# Mutating an antibody Fv against an archaeal Roadblock/LAMTOR2 domain

The starting design is an antibody Fv that sits across a helix, a strand and neighbouring loops of its target, a Roadblock/LAMTOR2 domain-containing protein from unclassified Euryarchaeota. Every structure and binding effect described here is computed rather than measured, so even the plausible ones remain predictions.

Target sequence, which may be one domain of the protein: MDETLHRILNDLVAMPPVEGAMVLTSRGRILAACIPGGTDAKSLARECREVLDAGTETLAPDGSDLVRVDLRGTGGSTVVLRAGKDAILAVMTSTRTPESLSLELSRAAEAVRRAVR

Starting design: VH: QVQLVQSGAEVKETGESLNISCKVSGNSLTSYAISWVRQMPGNGLEWMGRIYLEDSHTNYRPSFQGHVTISADKSTSTAYLQWRSLKASDTAMYYCAREDPIKFVEVAYHSIFAIWGQGTMVTVSS VL: EIVMTQSPLTLPVTPGAPASISCRSSQSLLINDGNNQLDWYLQKPGQSPQLLIYLASNRYSGVPDRFSGSGSGTDFTLKISRVEAEDVGVYYCMQGWKPFDFGQGTRLEIK

Computed backbone of the complex, before any changes:
Amino acid sequence: MDETLHRILNDLVAMPPVEGAMVLTSRGRILAACIPGGTDAKSLARECREVLDAGTETLAPDGSDLVRVDLRGTGGSTVVLRAGKDAILAVMTSTRTPESLSLELSRAAEAVRRAVR
Amino acid sequence: QVQLVQSGAEVKETGESLNISCKVSGNSLTSYAISWVRQMPGNGLEWMGRIYLEDSHTNYRPSFQGHVTISADKSTSTAYLQWRSLKASDTAMYYCAREDPIKFVEVAYHSIFAIWGQGTMVTVSS
Amino acid sequence: EIVMTQSPLTLPVTPGAPASISCRSSQSLLINDGNNQLDWYLQKPGQSPQLLIYLASNRYSGVPDRFSGSGSGTDFTLKISRVEAEDVGVYYCMQGWKPFDFGQGTRLEIK
Repeated sequence: MDETLHRILNDLVAMPPVEGAMVLTSRGRILAACIPGGTDAKSLARECREVLDAGTETLAPDGSDLVRVDLRGTGGSTVVLRAGKDAILAVMTSTRTPESLSLELSRAAEAVRRAVR
Repeated sequence: QVQLVQSGAEVKETGESLNISCKVSGNSLTSYAISWVRQMPGNGLEWMGRIYLEDSHTNYRPSFQGHVTISADKSTSTAYLQWRSLKASDTAMYYCAREDPIKFVEVAYHSIFAIWGQGTMVTVSS
Repeated sequence: EIVMTQSPLTLPVTPGAPASISCRSSQSLLINDGNNQLDWYLQKPGQSPQLLIYLASNRYSGVPDRFSGSGSGTDFTLKISRVEAEDVGVYYCMQGWKPFDFGQGTRLEIK
């Protein structure tokens, strides 16, 4: 599992707009990380889980499941994806996430879902 | 014990196709990646791209995207580097190297190239 | 891509003397608040590259302790405390953060 998660994150970081990535449990504990030094990874993980949970509650009345949340800031973006019921994939990018990256993010989230089960 | 054995030297003409190989022998993990590294005559090393043998997922240096194809045959533990139409500027030594992960903190890894093939010299005349 | 700049490009050394090779990256290689994604390789004449140092300062298995690496962020150094004849070759630094970029190489020569 650890080596599989590492491969998934390494592939993501290899893409030019991706500056970092991490895999969390559904409760926000870090399972794997590939992020720049100086980043407060635990605080970021907690915040990613909280945003995803809040968005999920927003969709509950409609019967929809939240798949992805994009957080766009002036210094870059963070994309948070549900990877099955047990995992979260968080990806940091330097710019707005391009459409071509979205396919790779979905593939990575599916790979994480299978690895974490 | 693990070795990467590359196919032999090639002498080709501009416009010909070429496929060179890198076979992993010995006890090997199926989750690793094989990278290709170019060394033009009198020059340094240049990473071209990699392939994960388990699922054939690939990454290319942008300057090589569309100019070469990296592929693998999982059943024979062999990676390939292919040109559809060779150019004189493709004259170089080509190495394969196995990308090995090293865990350095609880949840993070670093990739090293500890095992290299012997190299395949490709000469392309115009 | 991360630009990796080595200096000097050619390093003539008297046998037994120390040697020092510099590598600078265009971006910080300090990842996960732990280690720097910077490795050193040696290519001896007629041979494939071989790993010397990984994560800036760790000697790979079988590498003599006269080789040492240091540095952090964007500035890195490889040192050889006493150069031997078998150390002749081209030394490359490589960044491992966004897949891989090599420095241009430093040719170590015995004079």

HC and LC denote the antibody's heavy and light chains. Residues are numbered sequentially along each chain, not by an antibody numbering scheme.

The heavy chain covers the target's N-terminal helix. In CDR-H2, HC R50 and D55 form salt bridges with target D11 and R7, respectively. In CDR-H3, HC Y109 rests against target D2, E3 and H6, while HC V107 packs against target I30, L31 and A32 and shares a backbone hydrogen bond with target A33.

The light chain continues along this stretch, with HC V107's neighbour at the interface, LC N32, hydrogen bonding to the backbone of target A33 and I35, and LC L30 to that of target G37. CDR-L3 reaches the surface around target V13, A14 and E19.

## Design 1: HC A108→G/H110→R and LC D33→A/W97→R

If these four mutations are applied to the starting design, predicted binding goes up.

LC W97, in CDR-L3, lies against target V13, E19, C34, I35 and P36. Arginine trades that broad packing for a hydrogen bond to the backbone of target E19. Next door, LC K98 gains a hydrogen bond to the target M15 backbone and packs against target P16. LC D33→A gives up contacts with target G37 and G38.

In CDR-H3, HC A108 grazes target A33, whereas the glycine grazes target H6. HC H110→R loses a faint contact with target H6, and HC K103 loses its salt bridge to target D2. The contacts do not readily explain the gain, and no single mutation can be credited. All four are carried forward.

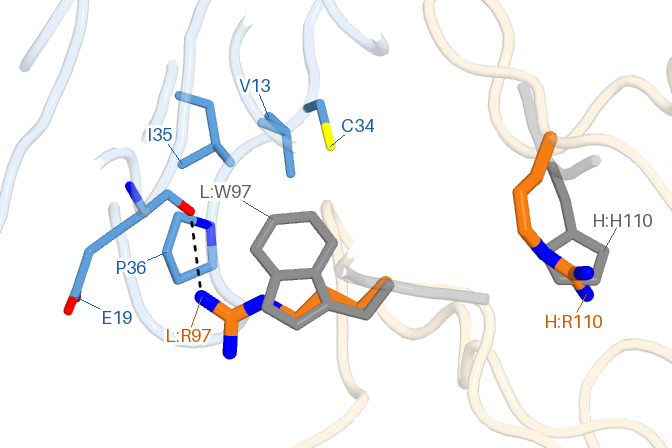
LC W97→R and HC H110→R are shown with target V13, E19, C34, I35 and P36, with old side chains in gray, new ones in orange and target residues in blue. These views use one predicted model apiece and draw its polar contacts as dashes; a bond that most other predictions lack is treated as absent in the text.

## Design 2: HC Y109→K

Introduced into design 1, HC Y109→K gives a predicted affinity that is severely compromised.

In design 1, this CDR-H3 tyrosine packs against target H6. With lysine, the antibody has no reliable modelled placement, so its new contacts cannot be read. A flexible, charged chain may be a poor substitute for a ring lying against histidine. Tyrosine stays.

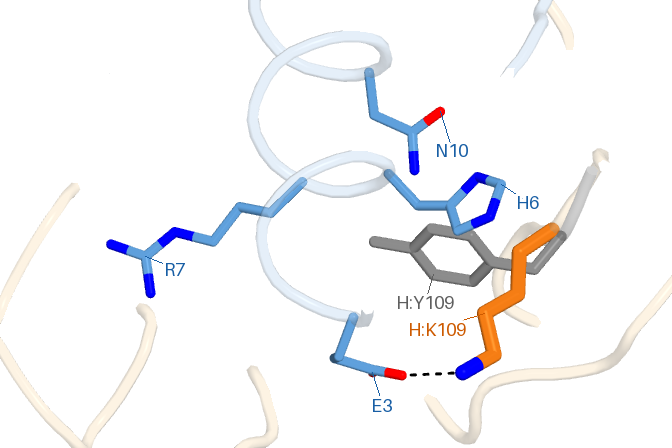
HC Y109→K is shown with target E3, H6, R7 and N10.

## Design 3: LC R97→G

The calculations indicate that LC R97→G disfavors complex formation relative to design 1.

The hydrogen bond to the target E19 backbone disappears, and glycine only brushes target V13. New heavy-chain contacts with target E3, H6 and D11 do not compensate. Removing the side chain probably leaves this patch poorly covered, and may also loosen CDR-L3. Arginine is retained.

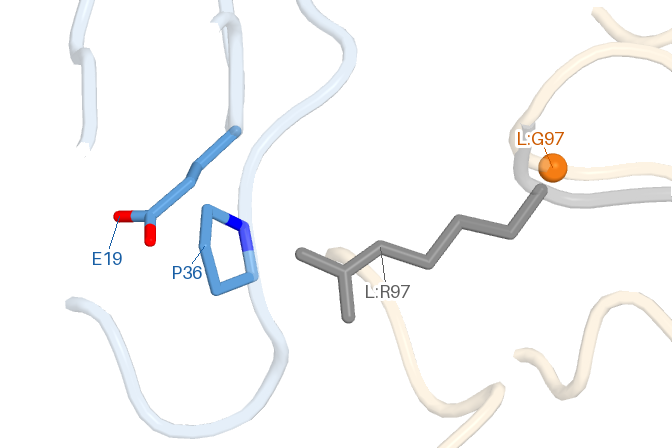
LC R97→G is shown with target E19 and P36.

## Design 4: HC G108→V

Introduced into the best design so far, HC G108→V produces a loss in predicted binding.

The glycine lightly touches target H6, while valine finds no lasting contact. This position directly follows HC V107, which bonds to the target strand. A branched side chain restricts the backbone and may make that part of CDR-H3 harder to seat. Design 1 remains the best so far.

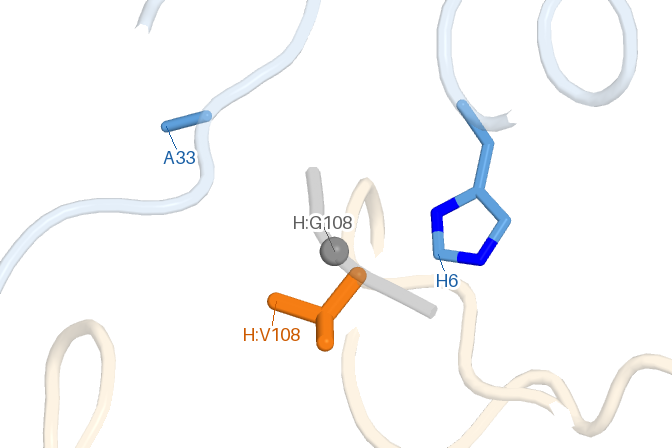
HC G108→V is shown with target H6 and A33.

## Design 5: HC H57→T/N59→F/Y109→D and LC N32→D

If these mutations are applied to design 1, predicted binding drops sharply.

Beforehand, HC H57 hydrogen bonds to target D11, HC N59 grazes the same residue, and HC Y109 packs against target H6. LC N32 bonds to the backbone of target A33 and I35. Afterwards, the complex cannot be modelled with confidence.

Aspartate lacks asparagine's side-chain hydrogen bond donor, and an aspartate at HC 109 would lie near acidic target D2 and E3. Either could hurt, as could the CDR-H2 changes, but their effects cannot be separated. None is kept.

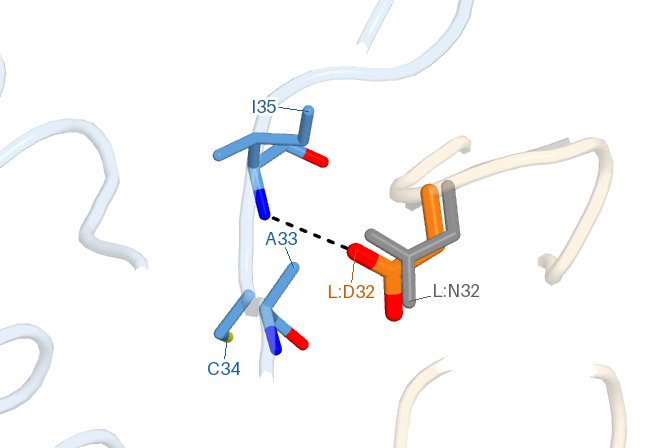
LC N32→D is shown with target A33, C34 and I35.

## Design 6: LC N32→M

Introduced alone into design 1, LC N32→M gives a much weaker predicted affinity.

This CDR-L1 asparagine packs against target A33 and hydrogen bonds to the backbone of A33 and I35. Methionine has no amide with which to satisfy exposed backbone groups, and no dependable binding pose emerges. That one substitution is enough suggests that the asparagine helps anchor the light chain. It stays.

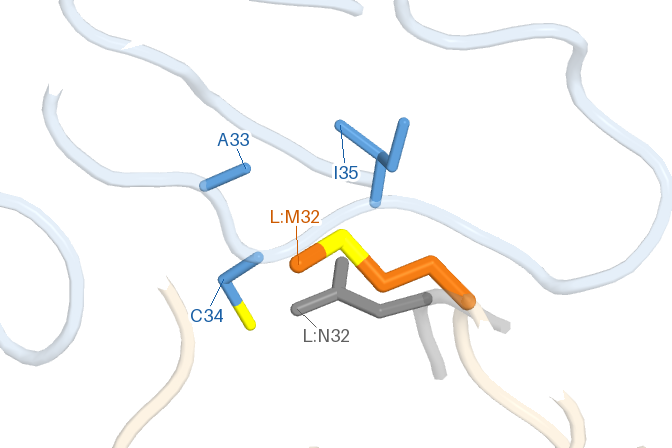
LC N32→M is shown with target A33, C34 and I35.

## Design 7: LC L30→Y

The calculations indicate that LC L30→Y makes complex formation less favorable than in design 1.

Leucine and tyrosine both pack against target G37 and share a backbone hydrogen bond with it, so the contacts do not explain the loss. The larger ring finds no additional partner on this target loop. Leucine is kept.

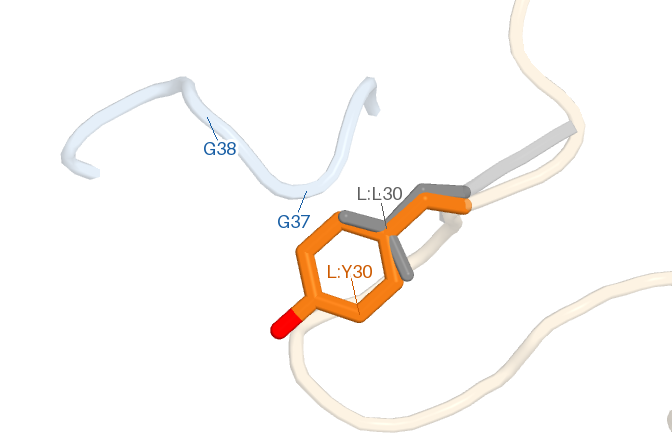
LC L30→Y is shown with target G37 and G38.

## Design 8: HC S111→W

Introduced into the best design so far, HC S111→W produces a gain in predicted binding.

The CDR-H3 serine makes no consistent contact, but tryptophan reaches target H6 and R7 on the helix. Its broad ring suits both the histidine ring and the long arginine side chain, and this added packing probably drives the gain.

Elsewhere, HC R50 and Y52 gain hydrogen bonds to target N10, and HC P101 packs against target E3, although LC R97 loses its bond to target E19. The tryptophan is carried forward.

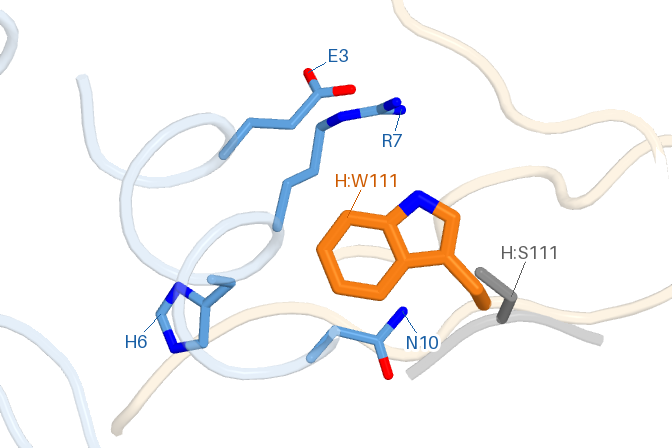
HC S111→W is shown with target E3, H6, R7 and N10.

## Design 9: HC Y109→K

If HC Y109→K is applied to design 8, predicted binding goes down.

Here the tyrosine spans target D2, E3 and H6, while lysine packs only against E3. HC Y52 gains a hydrogen bond to target D11, but the HC R50 and Y52 bonds to target N10 are lost, as is HC N59's packing against target A14. Reduced coverage of the helix may contribute to the loss. Design 8 remains the best so far.

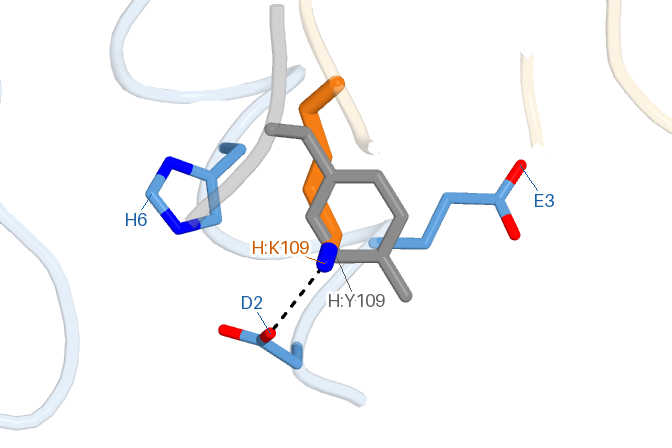
HC Y109→K is shown with target D2, E3 and H6.

## Design 10: LC P99→F

Introduced into design 8, LC P99→F gives an improved predicted affinity.

Both residues pack against target A14 from CDR-L3. Phenylalanine may cover this small nonpolar side chain more fully, though the contacts alone do not establish why it helps.

CDR-H2 also rearranges. HC Y52 exchanges its packing on target R7 and its bond to target N10 for hydrogen bonds to R7 and D11. HC R50 loses its bond to target N10 and comes close to the like-charged target R7. Despite that potential repulsion, phenylalanine is carried forward.

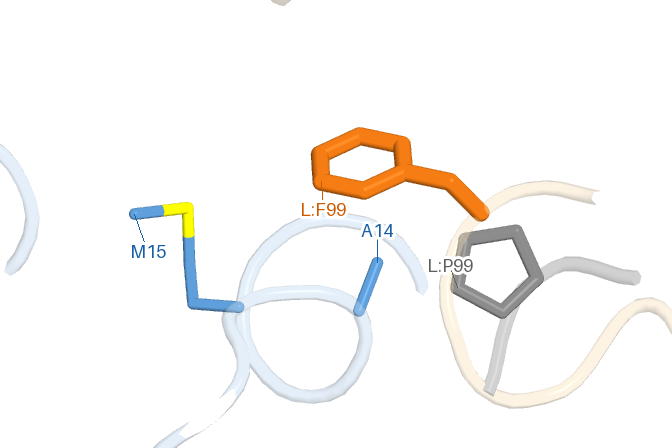
LC P99→F is shown with target A14 and M15.

## Design 11: HC Y109→K

The calculations indicate that HC Y109→K strongly disfavors complex formation relative to design 10.

In place of the tyrosine's packing across target D2, E3 and H6, lysine forms a salt bridge with D2, packs against H6 and makes a backbone hydrogen bond to it. HC Y52 loses its hydrogen bonds to target R7 and D11, but HC D55 and H57 gain polar contacts with those residues, and HC R50 no longer crowds R7.

These appealing contacts do not account for the result. An exposed salt bridge often contributes little, because both charges are already well solvated by water. Lysine fares worse in all three backgrounds and is again discarded.

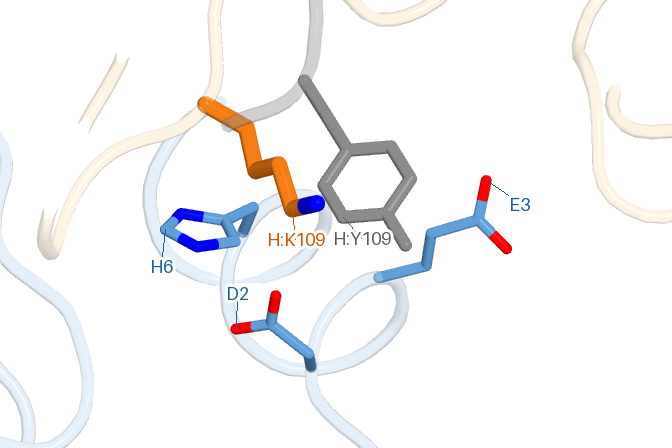
HC Y109→K is shown with target D2, E3 and H6.

## Design 12: HC Y109→L/F113→L and LC I31→V/Y60→F

Introduced into the best design so far, these mutations produce a gain in predicted binding.

HC L109 keeps the tyrosine's packing against target H6 but leaves D2 and E3. LC V31 packs against target C34, as isoleucine does. HC 113 and LC 60 make no persistent target contact before or after.

The antibody also shifts on the target. HC Y52 and H57 now pack against target R7, and HC D55 forms a salt bridge with it, while Y52's hydrogen bond to it is lost. HC R50 sheds both its unfavorable approach to target R7 and its salt bridge with target D11. A better fit around R7 may explain the gain, but no individual mutation can take the credit. All four are carried forward.

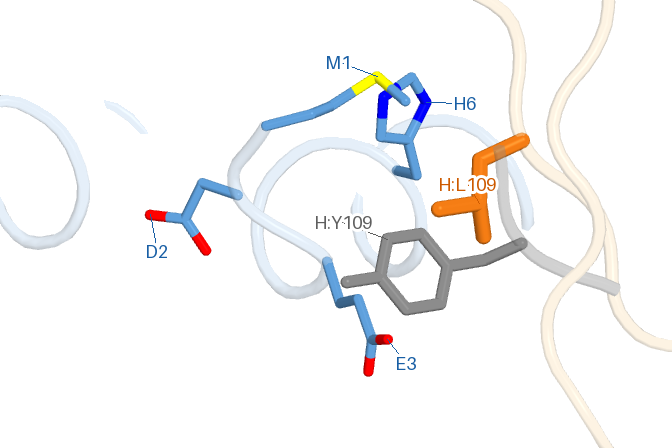
HC Y109→L is shown with target M1, D2, E3 and H6.

## Design 13: HC G108→T

If HC G108→T is applied to design 12, predicted binding falls.

Glycine skims target H6 and A33, whereas threonine skims only H6. Like valine, threonine branches close to the backbone. Their shared result suggests that the loop needs flexibility or room here, whatever the side chain's polarity. Glycine stays.

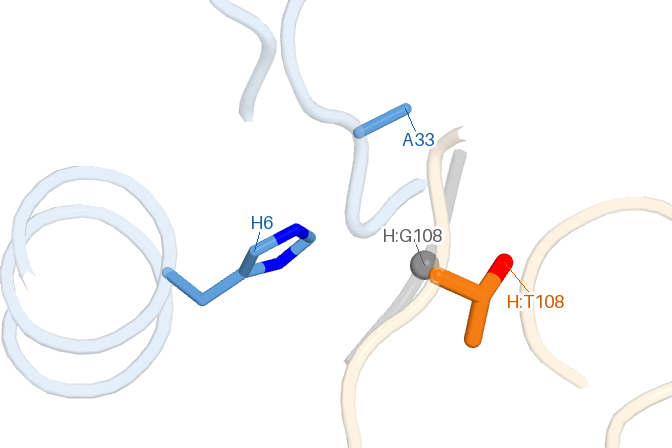
HC G108→T is shown with target H6 and A33.

## Design 14: HC G108→N and LC V31→P/N32→S/F99→N

Introduced into design 12, these mutations give a greatly reduced predicted affinity.

They replace the glycine beside target H6 and A33, the valine against target C34, the asparagine bonded to target A33 and I35, and the phenylalanine over target A14. The resulting pose is too uncertain to interpret. Losing LC N32 is a plausible cause, given design 6, but proline could also distort CDR-L1, and the other mutations may contribute. None is kept.

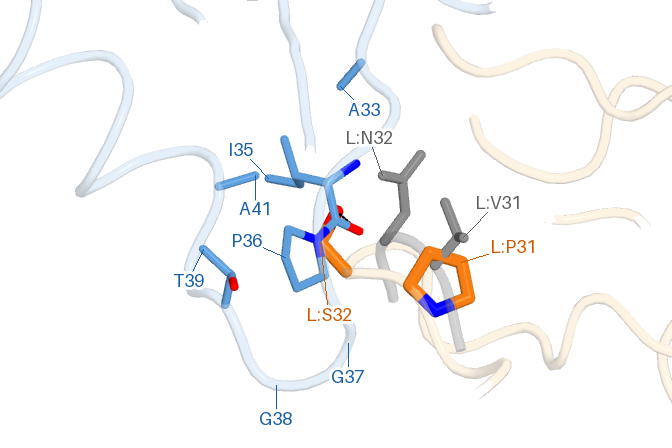
LC N32→S and V31→P are shown with target A33, I35, P36, G37, G38, T39 and A41.

## The best design and what this target wants

Design 12 is the best overall, with a confidently modelled interface and much better predicted binding than the starting design. It carries HC A108→G/Y109→L/H110→R/S111→W/F113→L and LC I31→V/D33→A/Y60→F/W97→R/P99→F.

Final sequence: VH: QVQLVQSGAEVKETGESLNISCKVSGNSLTSYAISWVRQMPGNGLEWMGRIYLEDSHTNYRPSFQGHVTISADKSTSTAYLQWRSLKASDTAMYYCAREDPIKFVEVGLRWILAIWGQGTMVTVSS VL: EIVMTQSPLTLPVTPGAPASISCRSSQSLLVNAGNNQLDWYLQKPGQSPQLLIYLASNRFSGVPDRFSGSGSGTDFTLKISRVEAEDVGVYYCMQGRKFFDFGQGTRLEIK

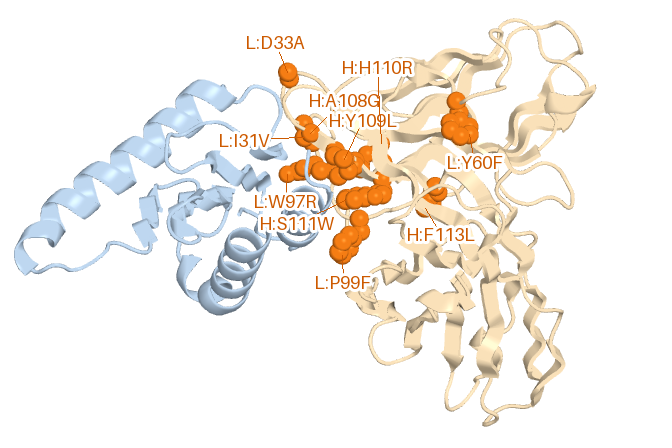
The whole final complex is shown with the target in pale blue, the antibody in pale orange and the side chains that differ from the start as orange spheres.

On the target helix, the predictions favor nonpolar or aromatic packing: tryptophan at HC 111 against target H6 and R7, leucine or tyrosine at HC 109 against H6, and phenylalanine at LC 99 over A14. In the best design, CDR-H2 supplies the polar partners, with HC D55 meeting target R7, HC R50 meeting N10, and HC H57 and N59 meeting D11.

Along the target's strands and loops, the modelled interface relies on backbone recognition. LC N32 bonds to target A33 and I35, supported by HC V107 at target A33 and LC L30 at target G37. LC R97 and K98 reach the target backbone between V13 and E19.

The predictions favor keeping asparagine at LC 32 and glycine at HC 108. They argue against branched residues at HC 108, glycine at LC 97, tyrosine at LC 30 and lysine at HC 109, even when that lysine can form a salt bridge.